Mutations in a minibinder against an Enterococcus acetyltransferase

The target is [ribosomal protein bS18]-alanine N-acetyltransferase from Enterococcus.

Target sequence: MINELNKQDAGWAEKLWQISERSYLHGSPWSLEQFRQDIVQENSHYLTFMRENHWLGFISYYQVLDELDISHIVIDKDSQQYGYGRQMLEEAINYWRKKEFVRLLLEVRESNQGARTLYEKLGFQCIHKRKKYYHHPQEDGWVMELIL

Starting binder sequence: MNEKDWVSIEFKADVDGELKPFEVLLNKKTMEVRVRHKGKIYDYKEIMANLTDNEIRAAFDVARGLRRDVFGGEA

Here is the predicted structure of the unmutated complex.
Amino acid sequence: MINELNKQDAGWAEKLWQISERSYLHGSPWSLEQFRQDIVQENSHYLTFMRENHWLGFISYYQVLDELDISHIVIDKDSQQYGYGRQMLEEAINYWRKKEFVRLLLEVRESNQGARTLYEKLGFQCIHKRKKYYHHPQEDGWVMELIL
Amino acid sequence: MNEKDWVSIEFKADVDGELKPFEVLLNKKTMEVRVRHKGKIYDYKEIMANLTDNEIRAAFDVARGLRRDVFGGEA
């Protein structure tokens, strides 16, 4: 089940960072302080993904009018490889269509073939590649777009 | 405004058939985005209240690139 995170509840920045840090192959893209600063931004939004009262993952994004700029798509490390990433993103896309959003953007490491394949199956297309975008290790990034 | 915490990119956007100058500002510490236009700096609420949809889309397309250059991001 996908739900909007209540940003007024205390402790979310730390929780989001902890799951992100343990679940990305190269650690969290953002520091804890960046989560703290992001969560108070008016146009920043977070969706939580729950199953049977277990928090399995989250999506963070910015809203600009009827478009979204996705910052994180995270499934907890212990819950990966069970198809939850696809389920979460399908539910999120349905939620955003009902909200009448028309365009999604995300960026992904070029080496992350699993995520790229998932996004392509859901209808995302690579529209741009950014050289040396990611670090530790350094690699190119793909900008991918889904028109809703 | 503490200028050392802000990075910026100037751009021109087509608004009602005329190219107009804008500047996107991004705070490296707070992650805040602002827009400068005709000498006035707009925060998020002022952007949404005072700029047209086309100006907003153009500015935030630029802001997306600037955020990615400064903070990264990964889906």
């Amino acid at each position: 089940m996908i739900n909007e995170l209540n940003k007024q509840d205390a402790g979310w920045a730390e929780k989001l960072w902890q799951i992100s840090e343990r679940s990305y192959l190269h650690g969290s893209p953002w520091s804890l302080e960046q989560f703290r600063q992001d969560i108070v931004q008016e146009n920043s939004h977070y969706l939580t993904f729950m199953r049977e009262n277990h928090w399995l993952g989250f999506i963070s994004y910015y809203q600009v009018l009827d478009e979204l700029d996705i910052s994180h798509i995270v499934i907890d490390k212990d819950s990966q490889q069970y198809g939850y990433g696809r389920q979460m993103l399908e539910e999120a896309i349905n939620y955003w269509r009902k909200k009448e959003f028309v365009r999604l953007l995300l960026e992904v490491r070029e080496s992350n073939q699993g995520a790229r394949t998932l996004y392509e199956k859901l209808g995302f297309q690579c529209i741009h590649k950014r050289k040396k975008y990611y670090h530790h290790p350094q690699e190119d990034g793909w900008v991918m777009e889904l028109i809703l | 405004m503490n200028e050392k915490d802000w990075v910026s990119i100037e751009f021109k956007a087509d608004v009602d058939g005329e190219l107009k100058p804008f500047e996107v500002l991004l705070n490296k510490k707070t992650m805040e985005v602002r827009v400068r236009h005709k000498g006035k700096i707009y925060d998020y609420k002022e952007i949404m209240a005072n700029l047209t949809d086309n100006e907003i889309r153009a500015a935030f397309d630029v802001a997306r690139g600037l955020r990615r250059d400064v903070f990264g991001g990964e889906a």

All structures and binding outcomes here are computed, and none has been checked by experiment.

The first design makes Arg67→Thr + Glu74→Ile in the starting binder, which serves as the baseline. Arg67 lies against target Tyr62 and pairs with target Asp69. Glu74, in the C-terminal tail, forms a salt bridge to target Arg109 and contacts target Tyr24, Pro29, Ser71 and Tyr134. Predicted binding is weaker. Thr67 makes no lasting contact, while Ile74 gains target Trp30 and His72 but loses the salt bridge and the backbone hydrogen bonds to Tyr24 and Ser71. Lost polar pairing at either position may be responsible.

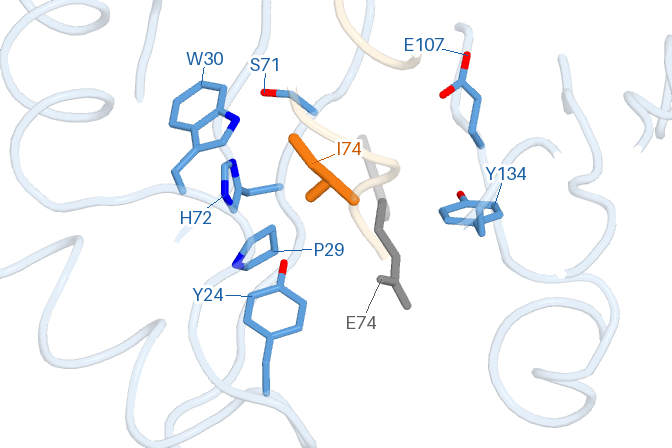
Binder Glu74→Ile, with the old side chain gray, the new one orange, and target residues including Tyr24, Trp30, Ser71 and Tyr134 blue. In every panel, a dashed line is a polar contact in that particular model; a bond that most other predictions lack is treated as absent in the text.

Ile56→Tyr + Arg68→Tyr alters the binder's second helix. Ile56 rests on target Leu65, and Arg68 forms salt bridges to target Asp69 and Glu107 and touches target Tyr133. Predicted binding is essentially unchanged, and the baseline stays. Tyr56 keeps Leu65 and hydrogen-bonds to target Asn43. Tyr68 lies against the same acids and hydrogen-bonds to the backbone of target Ile70. These gains may offset the lost salt bridges.

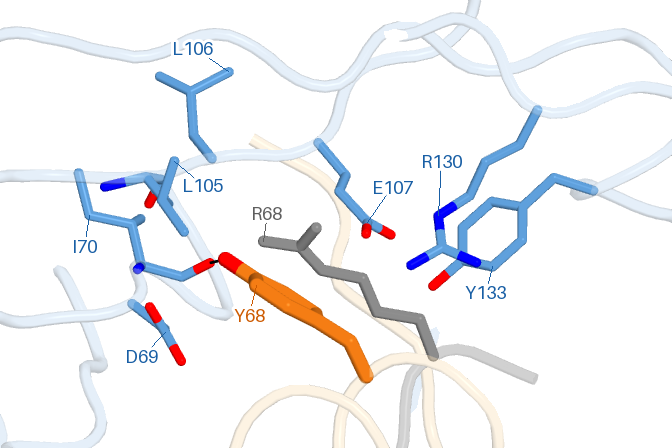
Binder Arg68→Tyr with target Asp69, Ile70, Glu107 and Tyr133.

Met31→Arg replaces a residue of the binder's third strand that nestles among target Trp30, Gln34, Gln37 and Asp38. The mutation is predicted to weaken binding greatly. Arg31 retains only Trp30 and forms no salt bridge with Asp38. The site appears to suit a flexible nonpolar chain better than a charged one, despite the nearby acid.

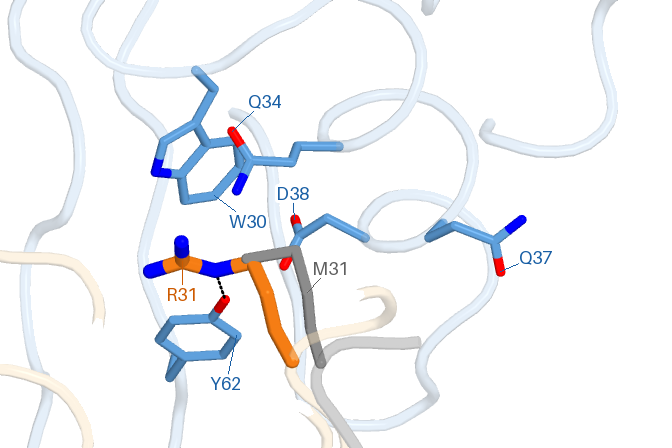
Binder Met31→Arg with target Trp30, Gln34, Gln37 and Asp38.

In Lys45→Glu + Phe60→Ile, the original lysine touches target Glu42 from the first helix, and the phenylalanine touches target Val64 from the second. The predicted effect is negative. Ile60 still reaches Val64, but Glu45 places a negative charge beside Glu42. Repulsion is a plausible cause, although its share cannot be separated from that of the smaller side chain at binder position 60.

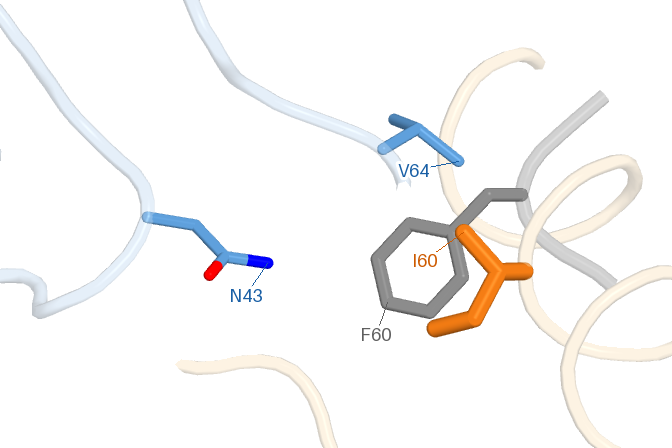
Binder Phe60→Ile with target Asn43 and Val64.

Met31→Phe puts an aromatic ring where methionine meets target Trp30, Gln34, Gln37 and Asp38. Predicted binding is reduced. Phe31 holds Trp30 and Gln34 but releases Gln37 and Asp38. Hydrophobicity alone seems insufficient, perhaps because a rigid ring cannot follow this surface as methionine does.

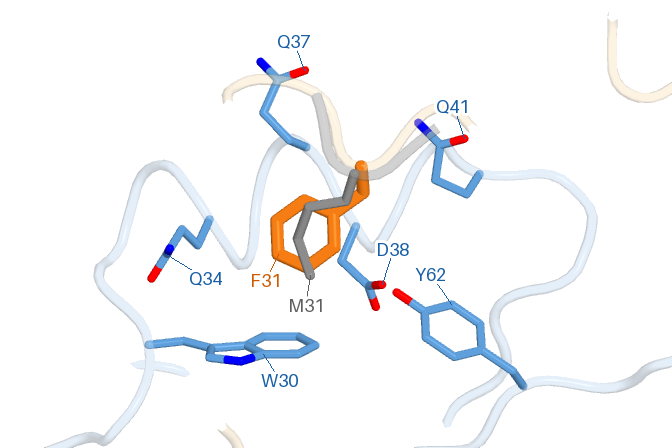
Binder Met31→Phe with target Trp30, Gln34, Gln37 and Asp38.

Ala49→Ser + Asn50→Ser changes first-helix residues that have no persistent contact with the target. Predicted binding is about the same, and neither mutation is kept. The serines also stay clear of the target, which probably explains the tolerance, although some salt bridges rearrange elsewhere.

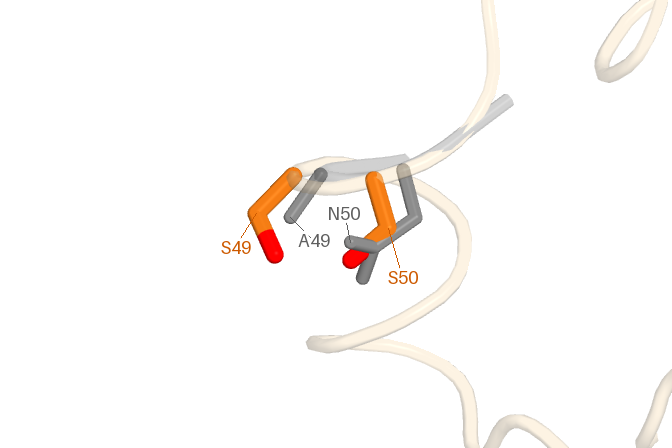
Binder Ala49→Ser + Asn50→Ser, with no target residue near enough to be drawn.

Phe71→Met changes a residue at the end of the second helix that leans on target Gln34. It is computed to be unfavorable. Met71 keeps Gln34 and adds target Trp30, but binder Met31 loses its contacts with target Trp30, Gln34 and Asp38. The cost may therefore be indirect, with one binder side chain displacing another from a shared patch.

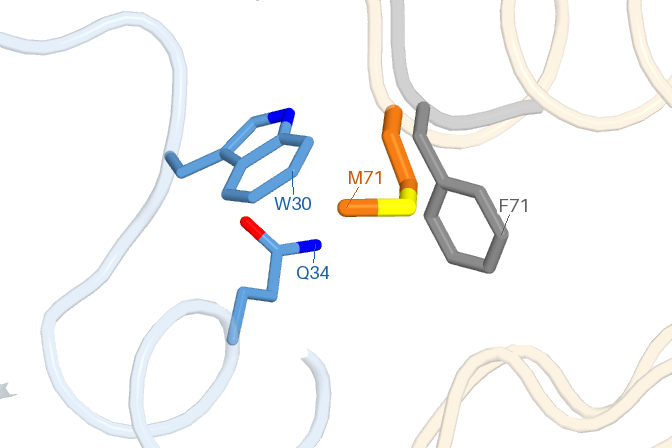
Binder Phe71→Met with target Trp30 and Gln34.

Met48→Leu + Phe71→Val replaces a methionine that grazes target Leu65, together with the ring against target Gln34. Predicted binding is weaker. Leu48 remains marginal, Val71 meets target Pro29 and Trp30, and the binder shifts on the target. Binder Met31 again loses contacts, here with target Gln37 and Asp38. Both substitutions of Phe71 suggest that its ring helps keep Met31 seated, though this design does not isolate that effect.

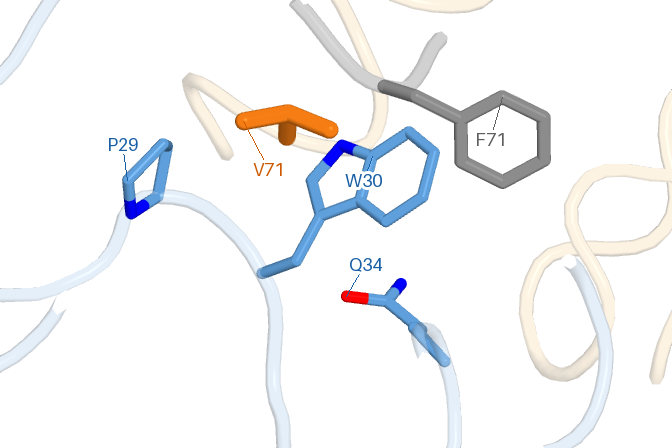
Binder Phe71→Val with target Pro29, Trp30 and Gln34.

In Glu32→His + Ala75→Glu, the original Glu32 only brushes target Gln41. The terminal Ala75 fits against target Ile73, Leu106 and Tyr119, and its backbone hydrogen-bonds to that of target Glu107. The pair is predicted to weaken binding. His32 engages Gln41 and the backbone of target Gln37, but binder Met31 loses some of its packing. Glu75 leaves the alanine's site for target Tyr24. A larger, charged residue probably fits that mostly nonpolar site poorly, although the disturbance around His32 may also contribute.

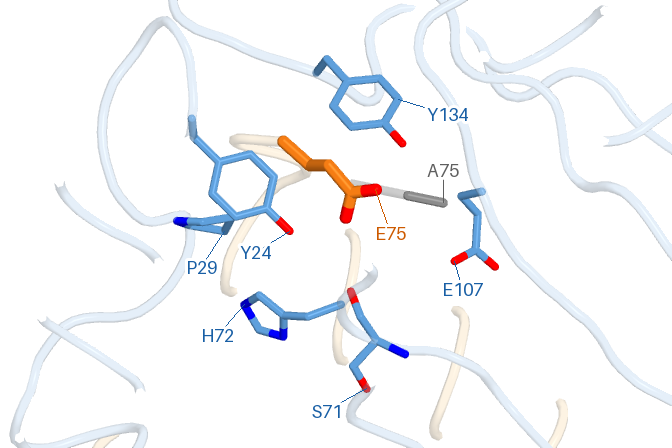
Binder Ala75→Glu, with the old binder overlaid on the new pose, beside target Tyr24, Ser71, Glu107 and Tyr134.

Gly65→Glu adds a side chain to the second helix where glycine scarcely reaches target Arg130. Predicted binding is stronger, and this design becomes the baseline. Glu65 forms a salt bridge with Arg130, and binder Arg64 is no longer close to the like charge of target Arg103. The likely benefit is an acid long enough to reach the target's positive charge.

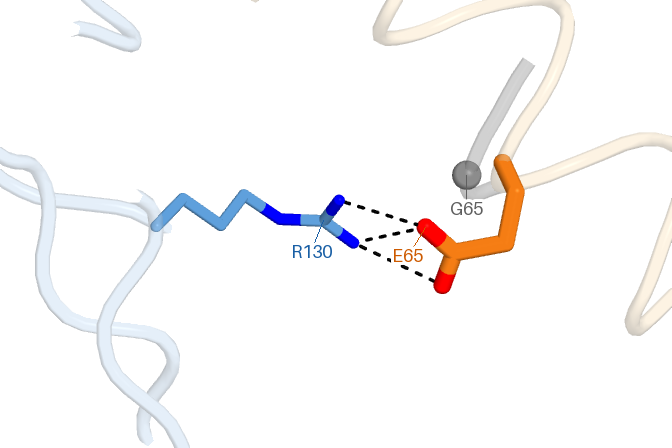
Binder Gly65→Glu with target Arg130.

Glu65→Ser exchanges that partner of target Arg130 for a short, neutral residue. The predicted effect is negative, so Glu65 stays. Ser65 still hydrogen-bonds to Arg130, which suggests that the charge pair offers more here than a polar contact alone.

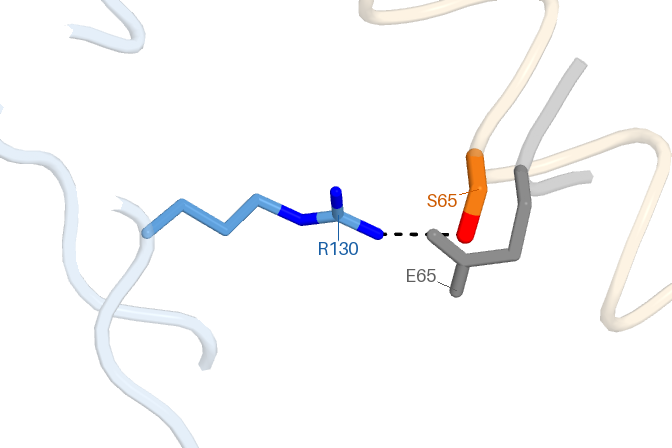
Binder Glu65→Ser with target Arg130.

Asp53→Glu + Ile56→Asn changes second-helix residues that both rest against target Leu65. Predicted binding is improved, and both mutations join Glu65 in the baseline. The new side chains only skim Leu65, so their own contacts do not explain the gain. Farther along the helix, binder Arg64 trades target Leu105 for target Val64 and gains a salt bridge to target Glu67, while again approaching target Arg103. This may help, but similar rearrangements occur in designs that show no improvement.

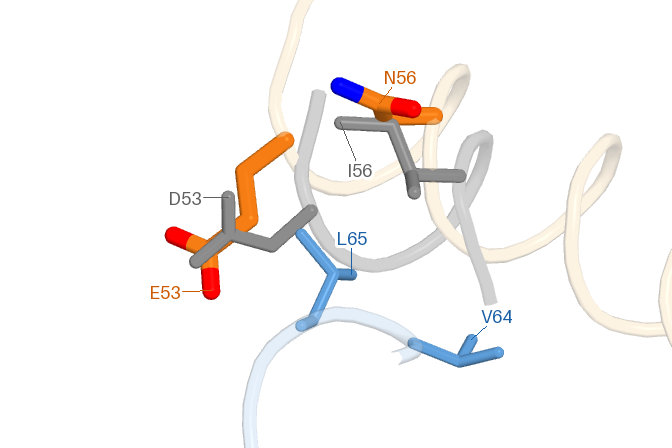
Binder Asp53→Glu + Ile56→Asn with target Val64 and Leu65.

In Lys29→Arg + Arg68→Asp, the lysine lightly touches target Gln37 from a loop. Arg68 pairs with target Asp69 and Glu107 and lies against target Arg130 and Tyr133. Predicted binding is much weaker. Arg29 remains peripheral, whereas Asp68 brings a negative charge close to both acids, and binder Arg64 loses its own salt bridge to target Asp69. Repulsion is the likely main cause, since the earlier design with neutral Tyr68 is tolerated.

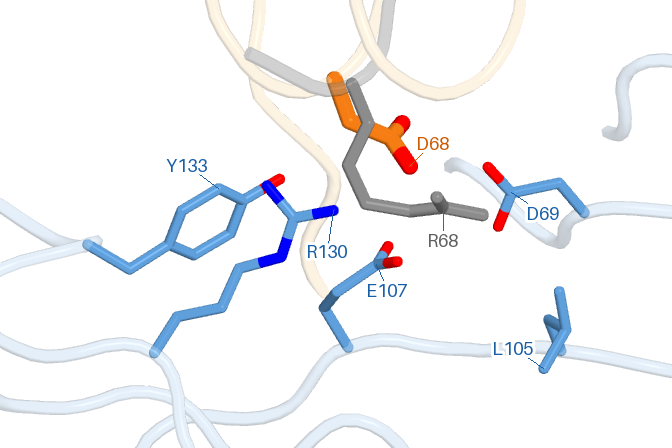
Binder Arg68→Asp with target Asp69, Glu107, Arg130 and Tyr133.

Met31→Gln + Phe60→His makes two nonpolar positions polar. Met31 sits among target Trp30, Gln34, Gln37 and Asp38, while Phe60 in this baseline only grazes target Asn43, Tyr62 and Val64. The design is computed to be strongly unfavorable. His60 contacts Val64. Gln31 keeps Trp30 and hydrogen-bonds to Tyr62, but leaves the rest of the methionine's patch. That loss resembles the other Met31 substitutions and probably matters, although His60 may share the cost.

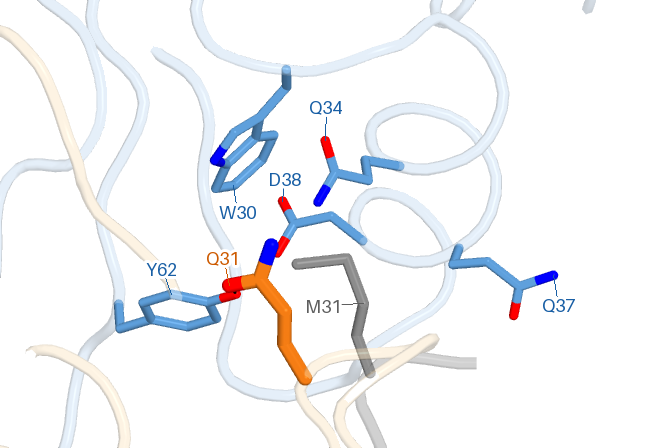
Binder Met31→Gln with target Trp30, Gln34, Gln37, Asp38 and Tyr62.

Ala49→Lys + Gly73→Ala combines a position away from the target with a tail glycine whose backbone hydrogen-bonds to target Tyr133 and Tyr134. The predicted effect is positive, and both mutations enter the baseline. Lys49 makes no lasting contact. Ala73 preserves the hydrogen bonds and now rests against target Ser71, while binder Phe60 settles on target Tyr62. The added methyl group may fill a small space or stiffen the tail, though a longer-range effect of Lys49 cannot be excluded.

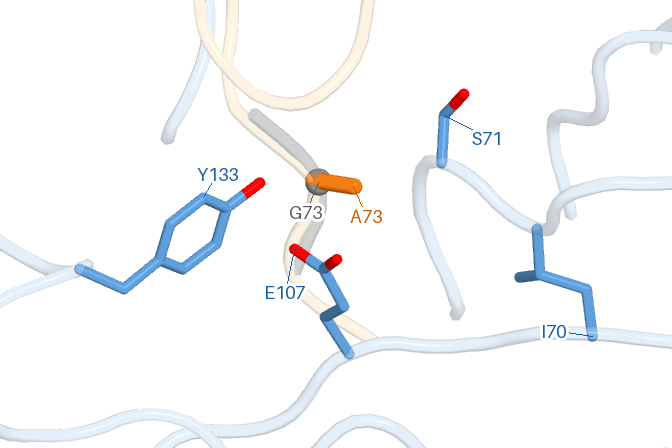
Binder Gly73→Ala with target Ile70, Ser71, Glu107 and Tyr133.

Arg64→Thr shortens a second-helix residue that touches target Val64 and forms salt bridges to target Glu67 and Asp69, close to target Arg103. Predicted binding is sharply reduced. Thr64 contacts target Tyr62 and Asp69 but cannot replace the charge pairs. The arginine's reach and attraction to these acids apparently outweigh any repulsion from Arg103.

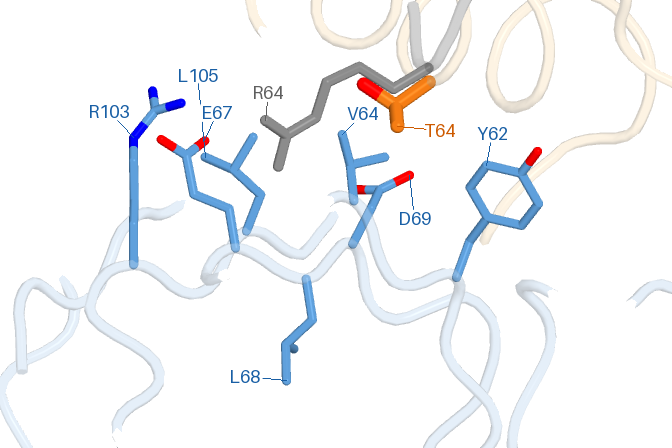
Binder Arg64→Thr with target Tyr62, Val64, Glu67, Asp69 and Arg103.

The best design overall carries Ala49→Lys + Asp53→Glu + Ile56→Asn + Gly65→Glu + Gly73→Ala. Its predicted binding is much stronger than that of the starting binder, and its interface is modelled with confidence.

Final binder sequence: MNEKDWVSIEFKADVDGELKPFEVLLNKKTMEVRVRHKGKIYDYKEIMKNLTENENRAAFDVARELRRDVFGAEA

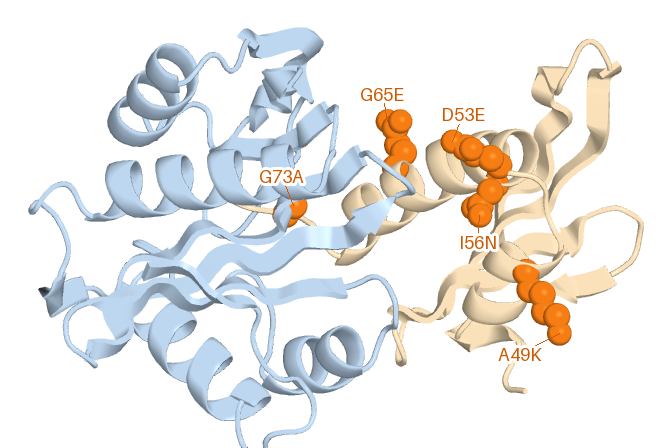
The whole final complex, with the target pale blue, the binder pale orange and the side chains that differ from the start as orange spheres.

The predictions favor a binder whose second helix matches the charges on the target's strands. Binder Arg57, Arg64 and Arg68 face the acidic surface of target Asp66, Glu67, Asp69 and Glu107, and binder Arg67 pairs with target Asp38 in the final model. Arg64 has the clearest individual support, while position 68 accepts tyrosine in one paired design. Opposite target Arg130 the preferred charge is negative: glutamate at binder position 65 does better than glycine or serine, and binder Asp69 pairs with the same arginine.

Elsewhere the predictions favor close fit. Flexible, nonpolar Met31 of the binder suits the patch formed by target Trp30, Gln34, Gln37 and Asp38, with aromatic binder Phe71 apparently supporting it. The binder's tail, held by backbone hydrogen bonds, does best with small Ala73 against target Ser71, acidic Glu74 paired with target Arg109, and small Ala75 against target Ile73, Leu106 and Tyr119, although these preferences come from paired mutations. Binder positions 49, 50, 53 and 56 appear more permissive.

The predictions disfavor acids facing target Glu42, Asp69 or Glu107, short neutral replacements for the interface arginines, a large charged side chain at the binder's C terminus, and mutations that gain a local contact while unseating binder Met31.